# Substitutions in a minibinder against a Bacillales helix-turn-helix regulator

The target is a helix-turn-helix transcriptional regulator from Bacillales.

Target sequence: MNLSDRNENGPLTEAFYYILLSLYPGPAHGYGIMQVIEQMSSGRVHVGAGTLYTALNSLLGKKWIENAPTPESTDARRKMYAITEAGRLAAEAEMNRLEELLRNGRKMTASREGL

Starting minibinder sequence: SQEELIEIHFNIAHEFFKLQVKKGIITQDELYDIMNIAFVGFPKAMANKSAQGFLDFIVENFPKFAKEFEKFNKEKMAEIEAQ

Here is the predicted structure of the unmutated complex.
Amino acid sequence: MNLSDRNENGPLTEAFYYILLSLYPGPAHGYGIMQVIEQMSSGRVHVGAGTLYTALNSLLGKKWIENAPTPESTDARRKMYAITEAGRLAAEAEMNRLEELLRNGRKMTASREGL
Amino acid sequence: SQEELIEIHFNIAHEFFKLQVKKGIITQDELYDIMNIAFVGFPKAMANKSAQGFLDFIVENFPKFAKEFEKFNKEKMAEIEAQ
């Protein structure tokens, strides 16, 4: 059995996961992404501008996000980002991984009560 | 490092413009727009490794606030250095 095949897709960083999730409602600007993450986590997760810059570059390179046009302006200062189909698949794979971990944890901790 | 200074200056700019909302000088929507523009300056400053480049970007794009921002930034930097 080749054990490497069971773990081809490693976990996403928390920053990657939250950035992808922040783009599910629609395209957003960089500052907007930071605000959604802070709101979603009730302030627990802070993705600073430096972390966001690095993560956005990585996600663009992976083609998990893309630059989105602004319909009313050619002003580059109003650049928006959108999640791609590949990005959605990556986020959903991570969500499924986390759900399995949570389900197994609850199963194992609940077994004490039945005995 | 210059990358760390750029991040610090971005955070100071965020605090400064939030204060302008609290003072009623700008609206929450204007804060959102200002900070999205400020973030556009972040990649250029990081690529050039120039914290001064970031400050120049802020002053150039928001000249109405430039004098007060520069004073606020200088005061906050002095506080950080004293710690």
């Amino acid at each position: 059995m080749n054990l490497s095949d069971r773990n081809e897709n490693g976990p996403l960083t928390e920053a990657f996961y939250y950035i992808l999730l922040s783009l599910y409602p629609g395209p957003a600007h960089g500052y907007g992404i930071m605000q959604v993450i802070e709101q979603m986590s009730s302030g627990r997760v802070h993705v600073g501008a430096g972390t966001l810059y690095t993560a956005l570059n990585s996600l663009l390179g992976k083609k998990w996000i893309e630059n989105a046009p602004t319909p009313e302006s050619t002003d580059a200062r109003r650049k928006m980002y959108a999640i791609t189909e590949a990005g959605r698949l990556a986020a959903e794979a991570e969500m499924n991984r986390l759900e399995e971990l949570l389900r197994n944890g609850r199963k194992m901790t609940a077994s004490r009560e039945g005995l | 490092s210059q990358e760390e200074l750029i991040e610090i200056h971005f955070n100071i700019a965020h605090e400064f413009f939030k204060l302008q909302v609290k003072k009623g000088i700008i609206t929450q929507d204007e804060l959102y727009d200002i900070m999205n523009i400020a973030f556009v300056g972040f990649p250029k400053a990081m690529a050039n490794k120039s914290a001064q480049g970031f400050l120049d970007f802020i002053v150039e794009n928001f000249p109405k606030f430039a004098k007060e921002f520069e004073k606020f930034n200088k005061e906050k930097m002095a506080e950080i250095e004293a710690q």

All structures and effects on binding described here are computational estimates, untested by experiment.

## Round 1: Glu7 to Arg and Phe42 to Gln

Changing binder Glu7 to Arg and Phe42 to Gln is expected to weaken binding greatly. In the starting design, Glu7 hydrogen-bonds to the backbone of target Ala49 and Gly50, while Phe42 rests against both residues and target Tyr53. The variant cannot be placed reliably on the target. Charge reversal, loss of the ring or both could be responsible, and the starting design remains the current lead.

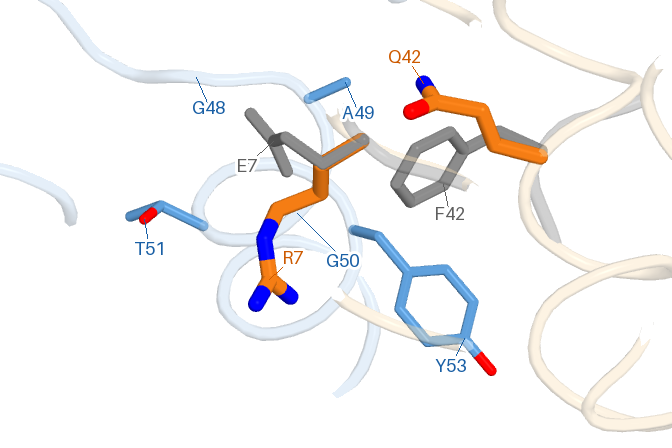
Glu7 to Arg and Phe42 to Gln overlaid on the earlier pose, with old side chains gray, new ones orange and target residues, including Ala49, Gly50 and Tyr53, blue. Throughout, dashed lines are the polar contacts of just the one model drawn; a bond that most other predictions lack is treated as absent in the text.

## Round 2: Met35 to Val and Phe39 to His

Met35 to Val with Phe39 to His is flagged in the modeling as probably looser than the current lead. Val35 keeps the contact with target Tyr31. His39, however, leaves the largely nonpolar patch of target Gly30, Ala49, Leu52 and Leu56 to lie against target Tyr53 and hydrogen-bond to Tyr81. The binder shifts, and its Glu7 trades its backbone hydrogen bonds for one to target Thr54.

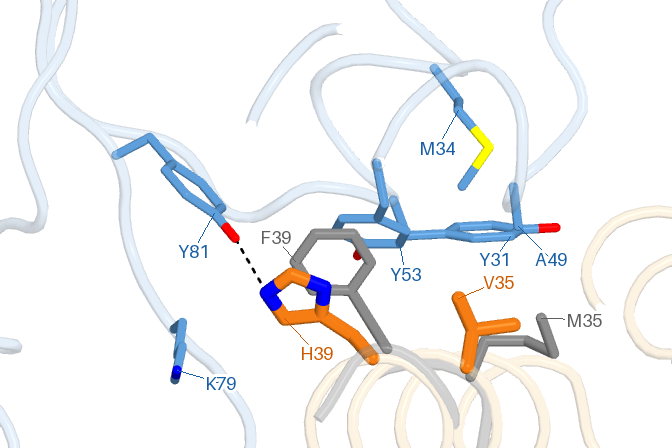
Met35 to Val and Phe39 to His near target Tyr31, Tyr53 and Tyr81, with the old binder overlaid on the new pose.

## Round 3: Phe10 to Trp

For the Phe10 to Trp variant, predicted affinity rises relative to the current lead. On the binder's first helix, Phe10 contacts target Met34 and Ala49. The larger indole keeps both and also reaches target Tyr31, plausibly burying more nonpolar surface. Trp10 is carried forward.

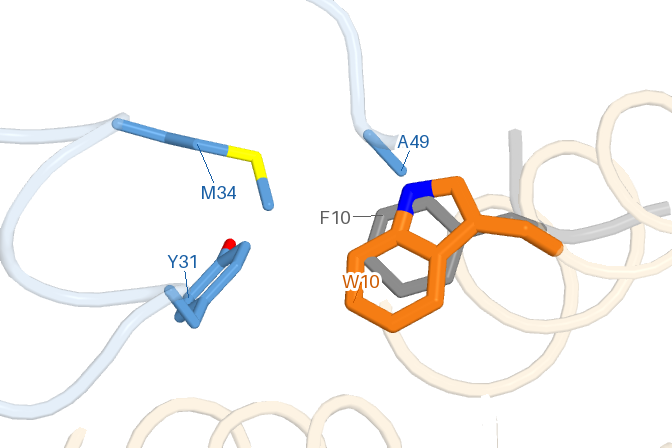
Phe10 to Trp beside target Tyr31, Met34 and Ala49.

## Round 4: Met35 to Trp

Modeled binding under Met35 to Trp is severely impaired. Met35, on the binder's second helix, lies against target Tyr31, and no dependable complex emerges with Trp in its place. A rigid double ring may not fit where a slender, flexible chain does.

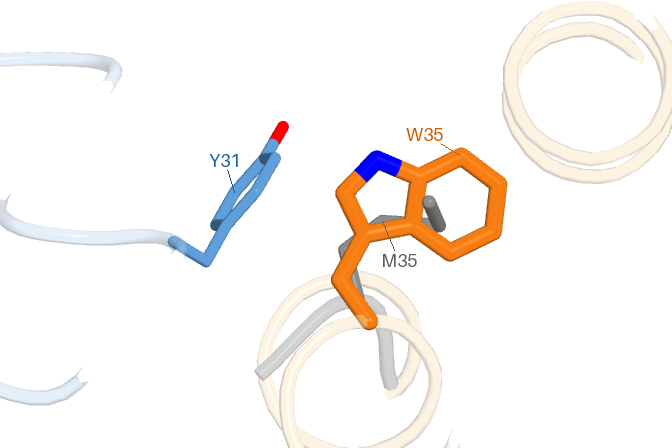
Met35 to Trp beside target Tyr31.

## Round 5: Asn36 to Leu

Asn36 to Leu is expected to leave binding about as it is. Asn36 contacts target His29 and Tyr31 and hydrogen-bonds to the backbone of Tyr31 and Gly32. Leucine cannot form these bonds and sits against target His29 and Arg78. Binder Phe42 disengages, while Glu3 and Ile6 gain contacts around target Gly50 that may compensate. The lead keeps Asn36.

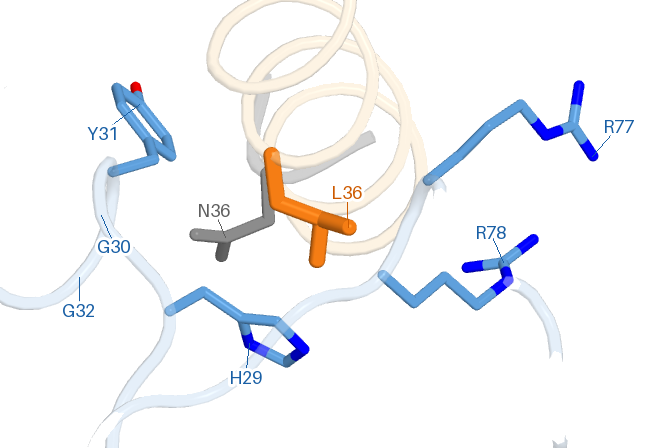
Asn36 to Leu among target His29, Tyr31, Gly32 and Arg78.

## Round 6: Phe42 to Ala

The prediction flags Phe42 to Ala as probably looser than the current lead. The ring covers target Ala49, Gly50 and Tyr53, whereas alanine makes no lasting contact, and binder Met46 also loses Tyr53. Reduced packing may be only part of the cause, since the ring disengages in round 5 at no net cost.

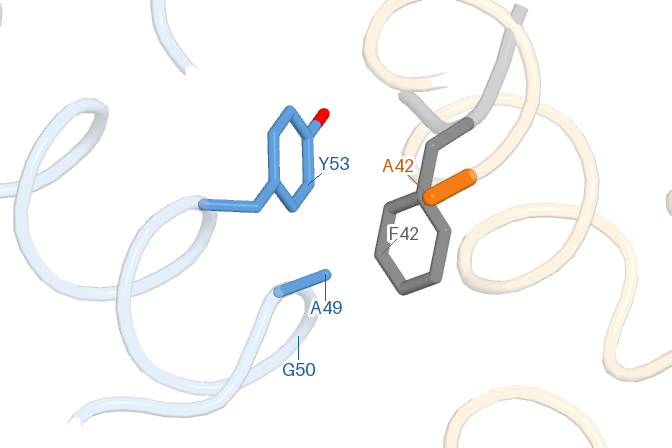
Phe42 to Ala beside target Ala49, Gly50 and Tyr53.

## Round 7: Asn36 to Gln and Phe39 to Ser

For the variant with Asn36 to Gln and Phe39 to Ser, computed affinity falls sharply. The longer Gln36 retains only target His29. Ser39 hydrogen-bonds to the backbone of target Gly30 and Tyr31 but gives up Met34, Ala49, Leu52 and Leu56, and binder Phe42 loses its contacts. The new polar bonds apparently do not offset the combined losses.

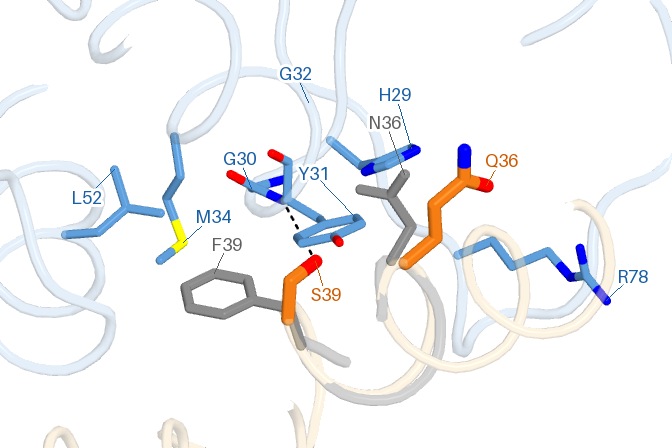
Asn36 to Gln and Phe39 to Ser near target His29, Gly30, Tyr31 and Leu52.

## Round 8: Trp10 to Ala and Met46 to Ser

Under Trp10 to Ala and Met46 to Ser, predicted binding is impaired. Ala10 loses target Tyr31 and Met34 and only grazes Ala49 and Gly50, while Ser46 leaves target Tyr53 for a faint contact with Asn57. The binder shifts, and its Asn11 picks up hydrogen bonds to the backbone of target Ala49 and Gly50, which may cushion the loss of two large hydrophobic side chains.

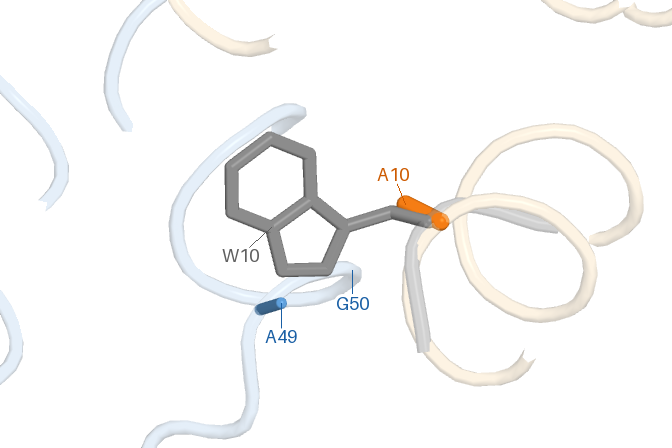
Trp10 to Ala near target Ala49 and Gly50, with the old binder overlaid on the new pose.

## Round 9: Asn36 to Val and Ala47 to Gly

Asn36 to Val with Ala47 to Gly is expected to leave binding essentially unchanged. Like leucine, Val36 forgoes the backbone hydrogen bonds and meets target His29 and Arg78, suggesting that nonpolar contact can stand in for them. Ala47 only brushes target Tyr53, so glycine has little contact to lose. Neither substitution is kept.

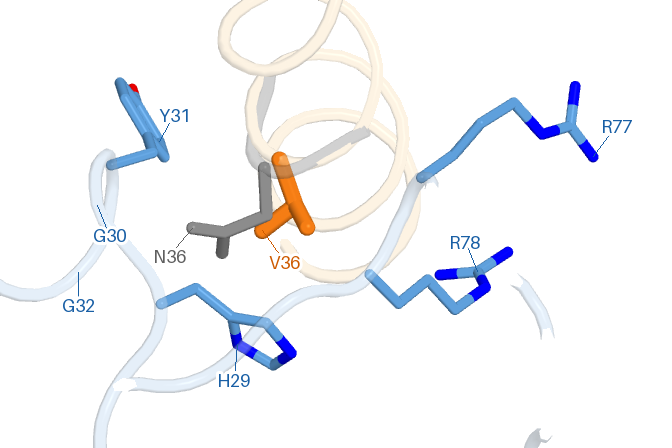
Asn36 to Val among target His29, Tyr31, Arg77 and Arg78.

## Round 10: Trp10 to Asp

Modeling flags Trp10 to Asp as probably much looser than the current lead. Asp10 keeps target Ala49 but loses Tyr31 and Met34, and binder Phe42 and Met46 both part from target Tyr53. Beyond the lost packing, a carboxylate is probably costly to desolvate against this nonpolar surface.

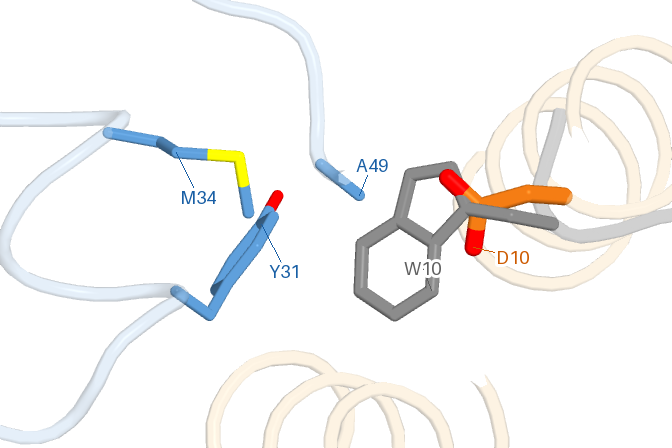
Trp10 to Asp beside target Tyr31, Met34 and Ala49.

## Round 11: Phe39 to Asn

For the Phe39 to Asn variant, predicted affinity rises. Asn39 only skims most of the patch that the ring occupied. Binder Glu3 gains target Gly50 and a hydrogen bond to Thr54, and binder Ile6 reaches target Ala49. Meanwhile, binder Asn36 loses its bond to target Gly32, and binder Phe42 leaves Ala49 and Gly50. The first helix may compensate, but the contacts do not clearly explain the gain. Asn39 joins Trp10 in the current lead.

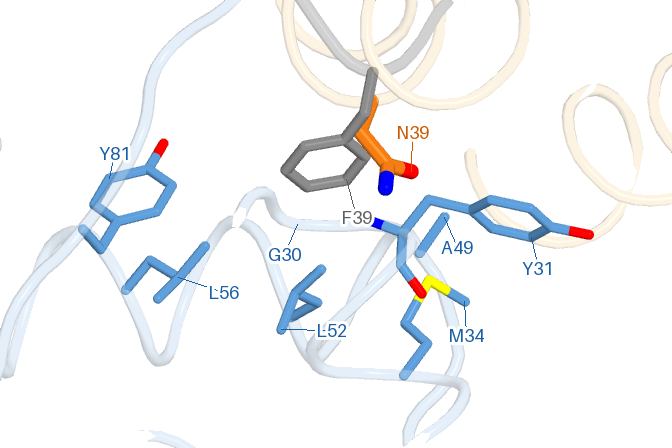
Phe39 to Asn among target Gly30, Met34, Ala49, Leu52 and Leu56.

## Round 12: Leu31 to Met

Computed binding under Leu31 to Met is impaired. Both side chains at this position on the binder's second helix make only marginal contact with target Tyr31, so the contacts leave the decline unexplained.

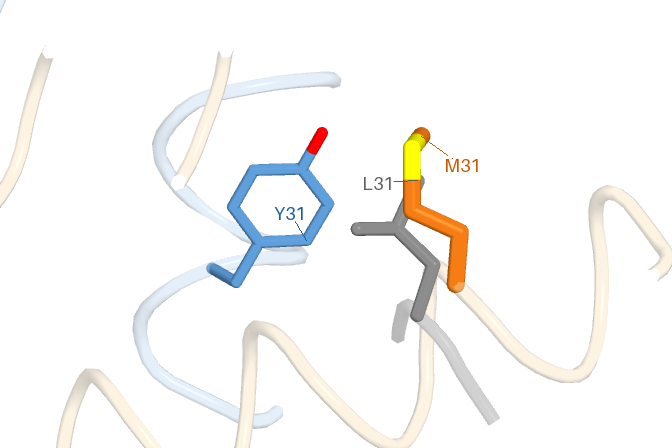
Binder Leu31 to Met beside target Tyr31.

## Round 13: Leu31 to His

Leu31 to His is expected to weaken binding greatly. Although the leucine hardly meets target Tyr31, the variant has no reliable bound arrangement. Together with the methionine result, this suggests that leucine's branched, nonpolar shape supports the binder's own helix packing.

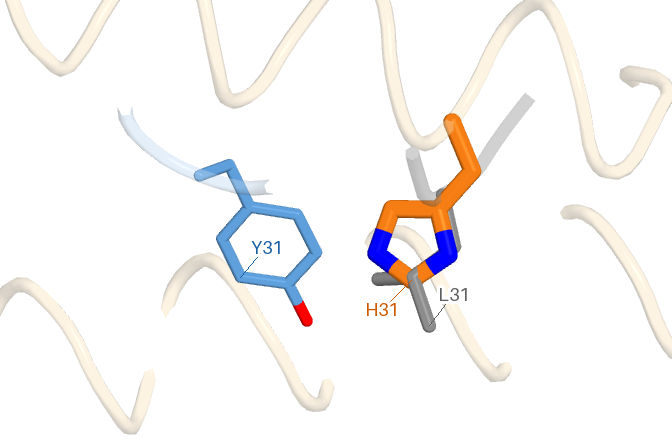
Binder Leu31 to His beside target Tyr31.

## Round 14: Asn48 to Lys

The prediction flags Asn48 to Lys as probably indistinguishable from the current lead. Neither side chain engages the target consistently from this part of the second helix, so the added charge probably faces solvent. Asn48 stays.

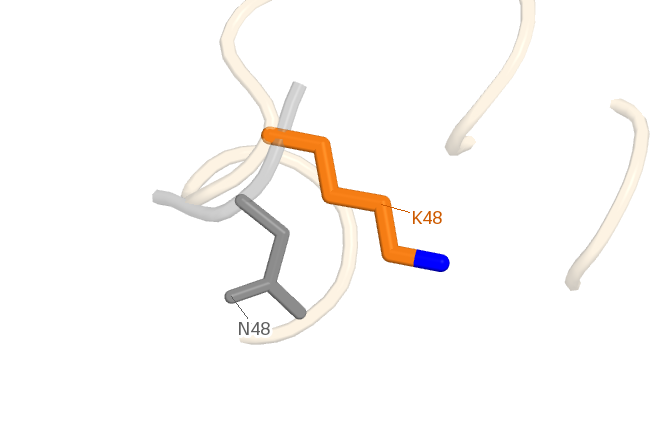
Asn48 to Lys, with no target residue near enough to be drawn.

## Round 15: Tyr32 to Leu and Asn36 to Ser

For the variant with Tyr32 to Leu and Asn36 to Ser, modeled affinity falls steeply. Binder Tyr32 spans target Tyr31 and Gln35, but leucine reaches only Tyr31. Ser36 contacts target His29 and Arg78 and loses both the packing and the backbone hydrogen bond with Tyr31. Thinner coverage around that tyrosine may be responsible, though neither substitution is tested alone.

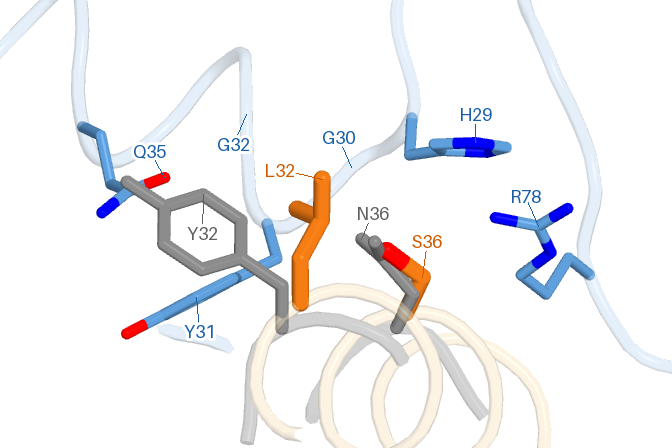
Tyr32 to Leu and Asn36 to Ser near target His29, Tyr31, Gln35 and Arg78.

## Round 16: Met35 to Tyr and Asn39 to Phe

Under Met35 to Tyr and Asn39 to Phe, predicted binding is severely impaired. Met35 ordinarily contacts target Tyr31, with Asn39 lightly engaged nearby, but the variant yields no trustworthy complex. It differs from the lead of round 3 only by Tyr35, which again points to a poor fit for a ring at that position.

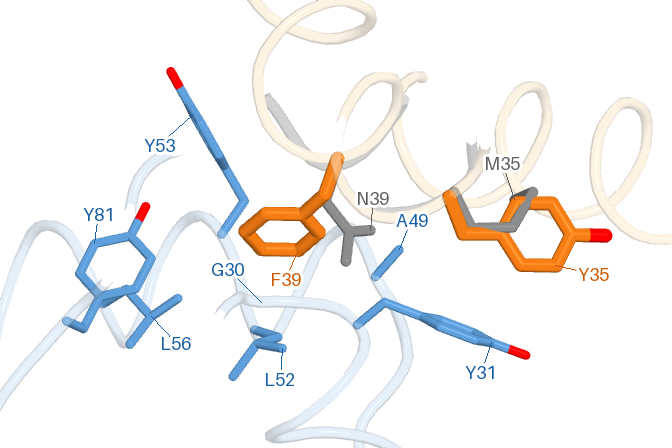
Met35 to Tyr and Asn39 to Phe near target Tyr31, Ala49, Leu52 and Leu56.

## Round 17: Glu3 to Gln

Glu3 to Gln is expected to leave binding much as it is. The amide preserves the contact with target Gly50 and the hydrogen bond to Thr54, and adds one to Thr51. The negative charge therefore seems dispensable, and the extra bond brings no evident benefit. The lead retains Glu3.

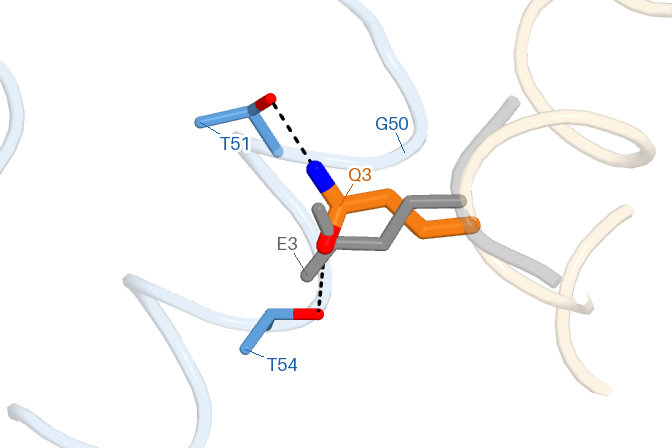
Glu3 to Gln beside target Gly50, Thr51 and Thr54.

## Round 18: Tyr32 to Leu and Met35 to Arg

Modeling flags Tyr32 to Leu with Met35 to Arg as probably far looser than the current lead. Both original side chains lie against target Tyr31, and the variant's placement is too uncertain to assign contacts. Removing a ring while introducing a charge may disrupt this cluster, but the two effects cannot be separated.

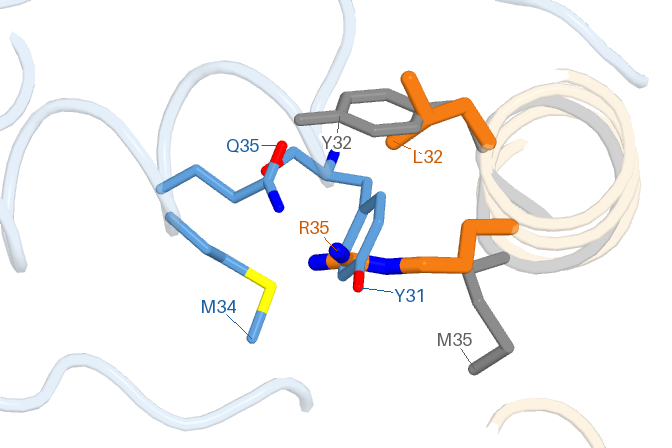
Tyr32 to Leu and Met35 to Arg overlaid on the earlier pose, near target Tyr31, Met34 and Gln35.

## Round 19: Asn39 to Phe and Pro43 to Met

For the variant with Asn39 to Phe and Pro43 to Met, computed affinity rises, and both substitutions are kept. Phe39 again covers target Gly30, Met34, Ala49, Leu52 and Leu56. Binder Asn36 and Phe42 recover the contacts lost in round 11, while Glu3 and Ile6 release theirs. Met43, like proline, contacts target Tyr53.

This variant differs only by Met43 from the lead of round 3, which ranks below the Asn39 design, so methionine appears beneficial alongside Phe39. It may suit the helix better than proline or adapt more closely to the tyrosine ring.

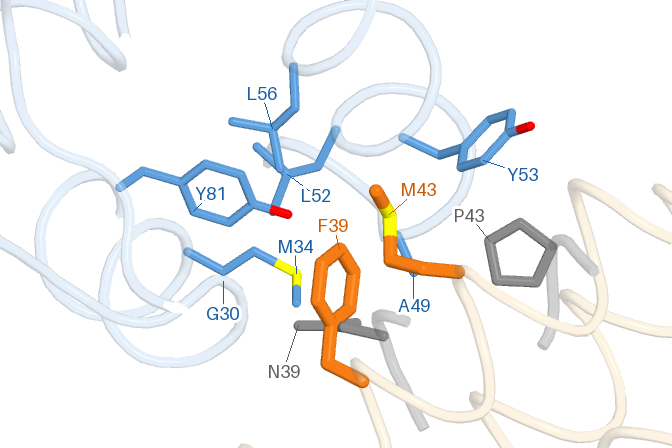
Asn39 to Phe and Pro43 to Met near target Met34, Leu52, Tyr53 and Leu56.

## Final design: Phe10 to Trp and Pro43 to Met

The best design overall is that of round 19, whose net substitutions are Phe10 to Trp and Pro43 to Met. It is predicted to bind far better than the starting design, and its interface is modeled with confidence.

Final sequence: SQEELIEIHWNIAHEFFKLQVKKGIITQDELYDIMNIAFVGFMKAMANKSAQGFLDFIVENFPKFAKEFEKFNKEKMAEIEAQ

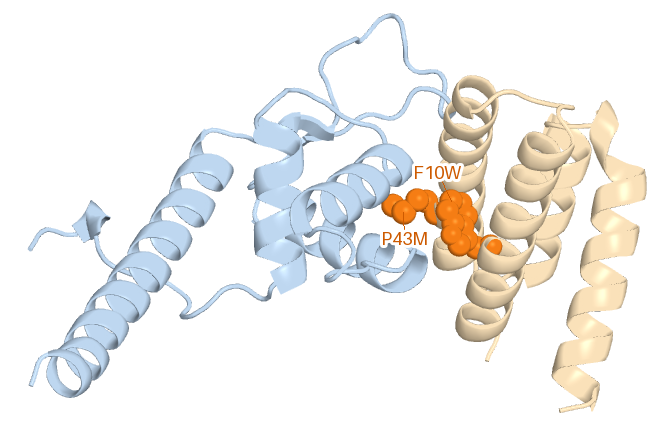
The whole final complex, with the target pale blue, the binder pale orange and the substituted side chains Trp10 and Met43 as orange spheres.

## What the predictions favor for this target

The predictions favor a binder that surrounds target Tyr31. Binder position 10 prefers a large aromatic, with Trp bridging target Tyr31, Met34 and Ala49. Binder His14 supplies a hydrogen bond, Tyr32 a ring and Met35 a flexible nonpolar chain. Binder Asn36 bonds to the adjacent target backbone, although Leu, or Val alongside Gly47, does about as well.

Along the target helix from Ala49 to Leu56, the favored design uses Glu7 for backbone hydrogen bonds, Phe39 and Phe42 for aromatic packing, and Met43 and Met46 to cover target Tyr53. Position 39 admits more than one solution, since Asn outranks Phe when Pro43 is present and is untested with Met43.

The predictions argue against rings at binder position 35, Asp at 10, Ala at 42, and Met or His in place of Leu31, despite that residue's slight contact with the target. Arg at 7 or 35, Ala at 10, Leu at 32, Val at 35, Gln or Ser at 36, His or Ser at 39, Gln at 42 and Ser at 46 appear only in unfavorable pairs, so their individual costs remain uncertain.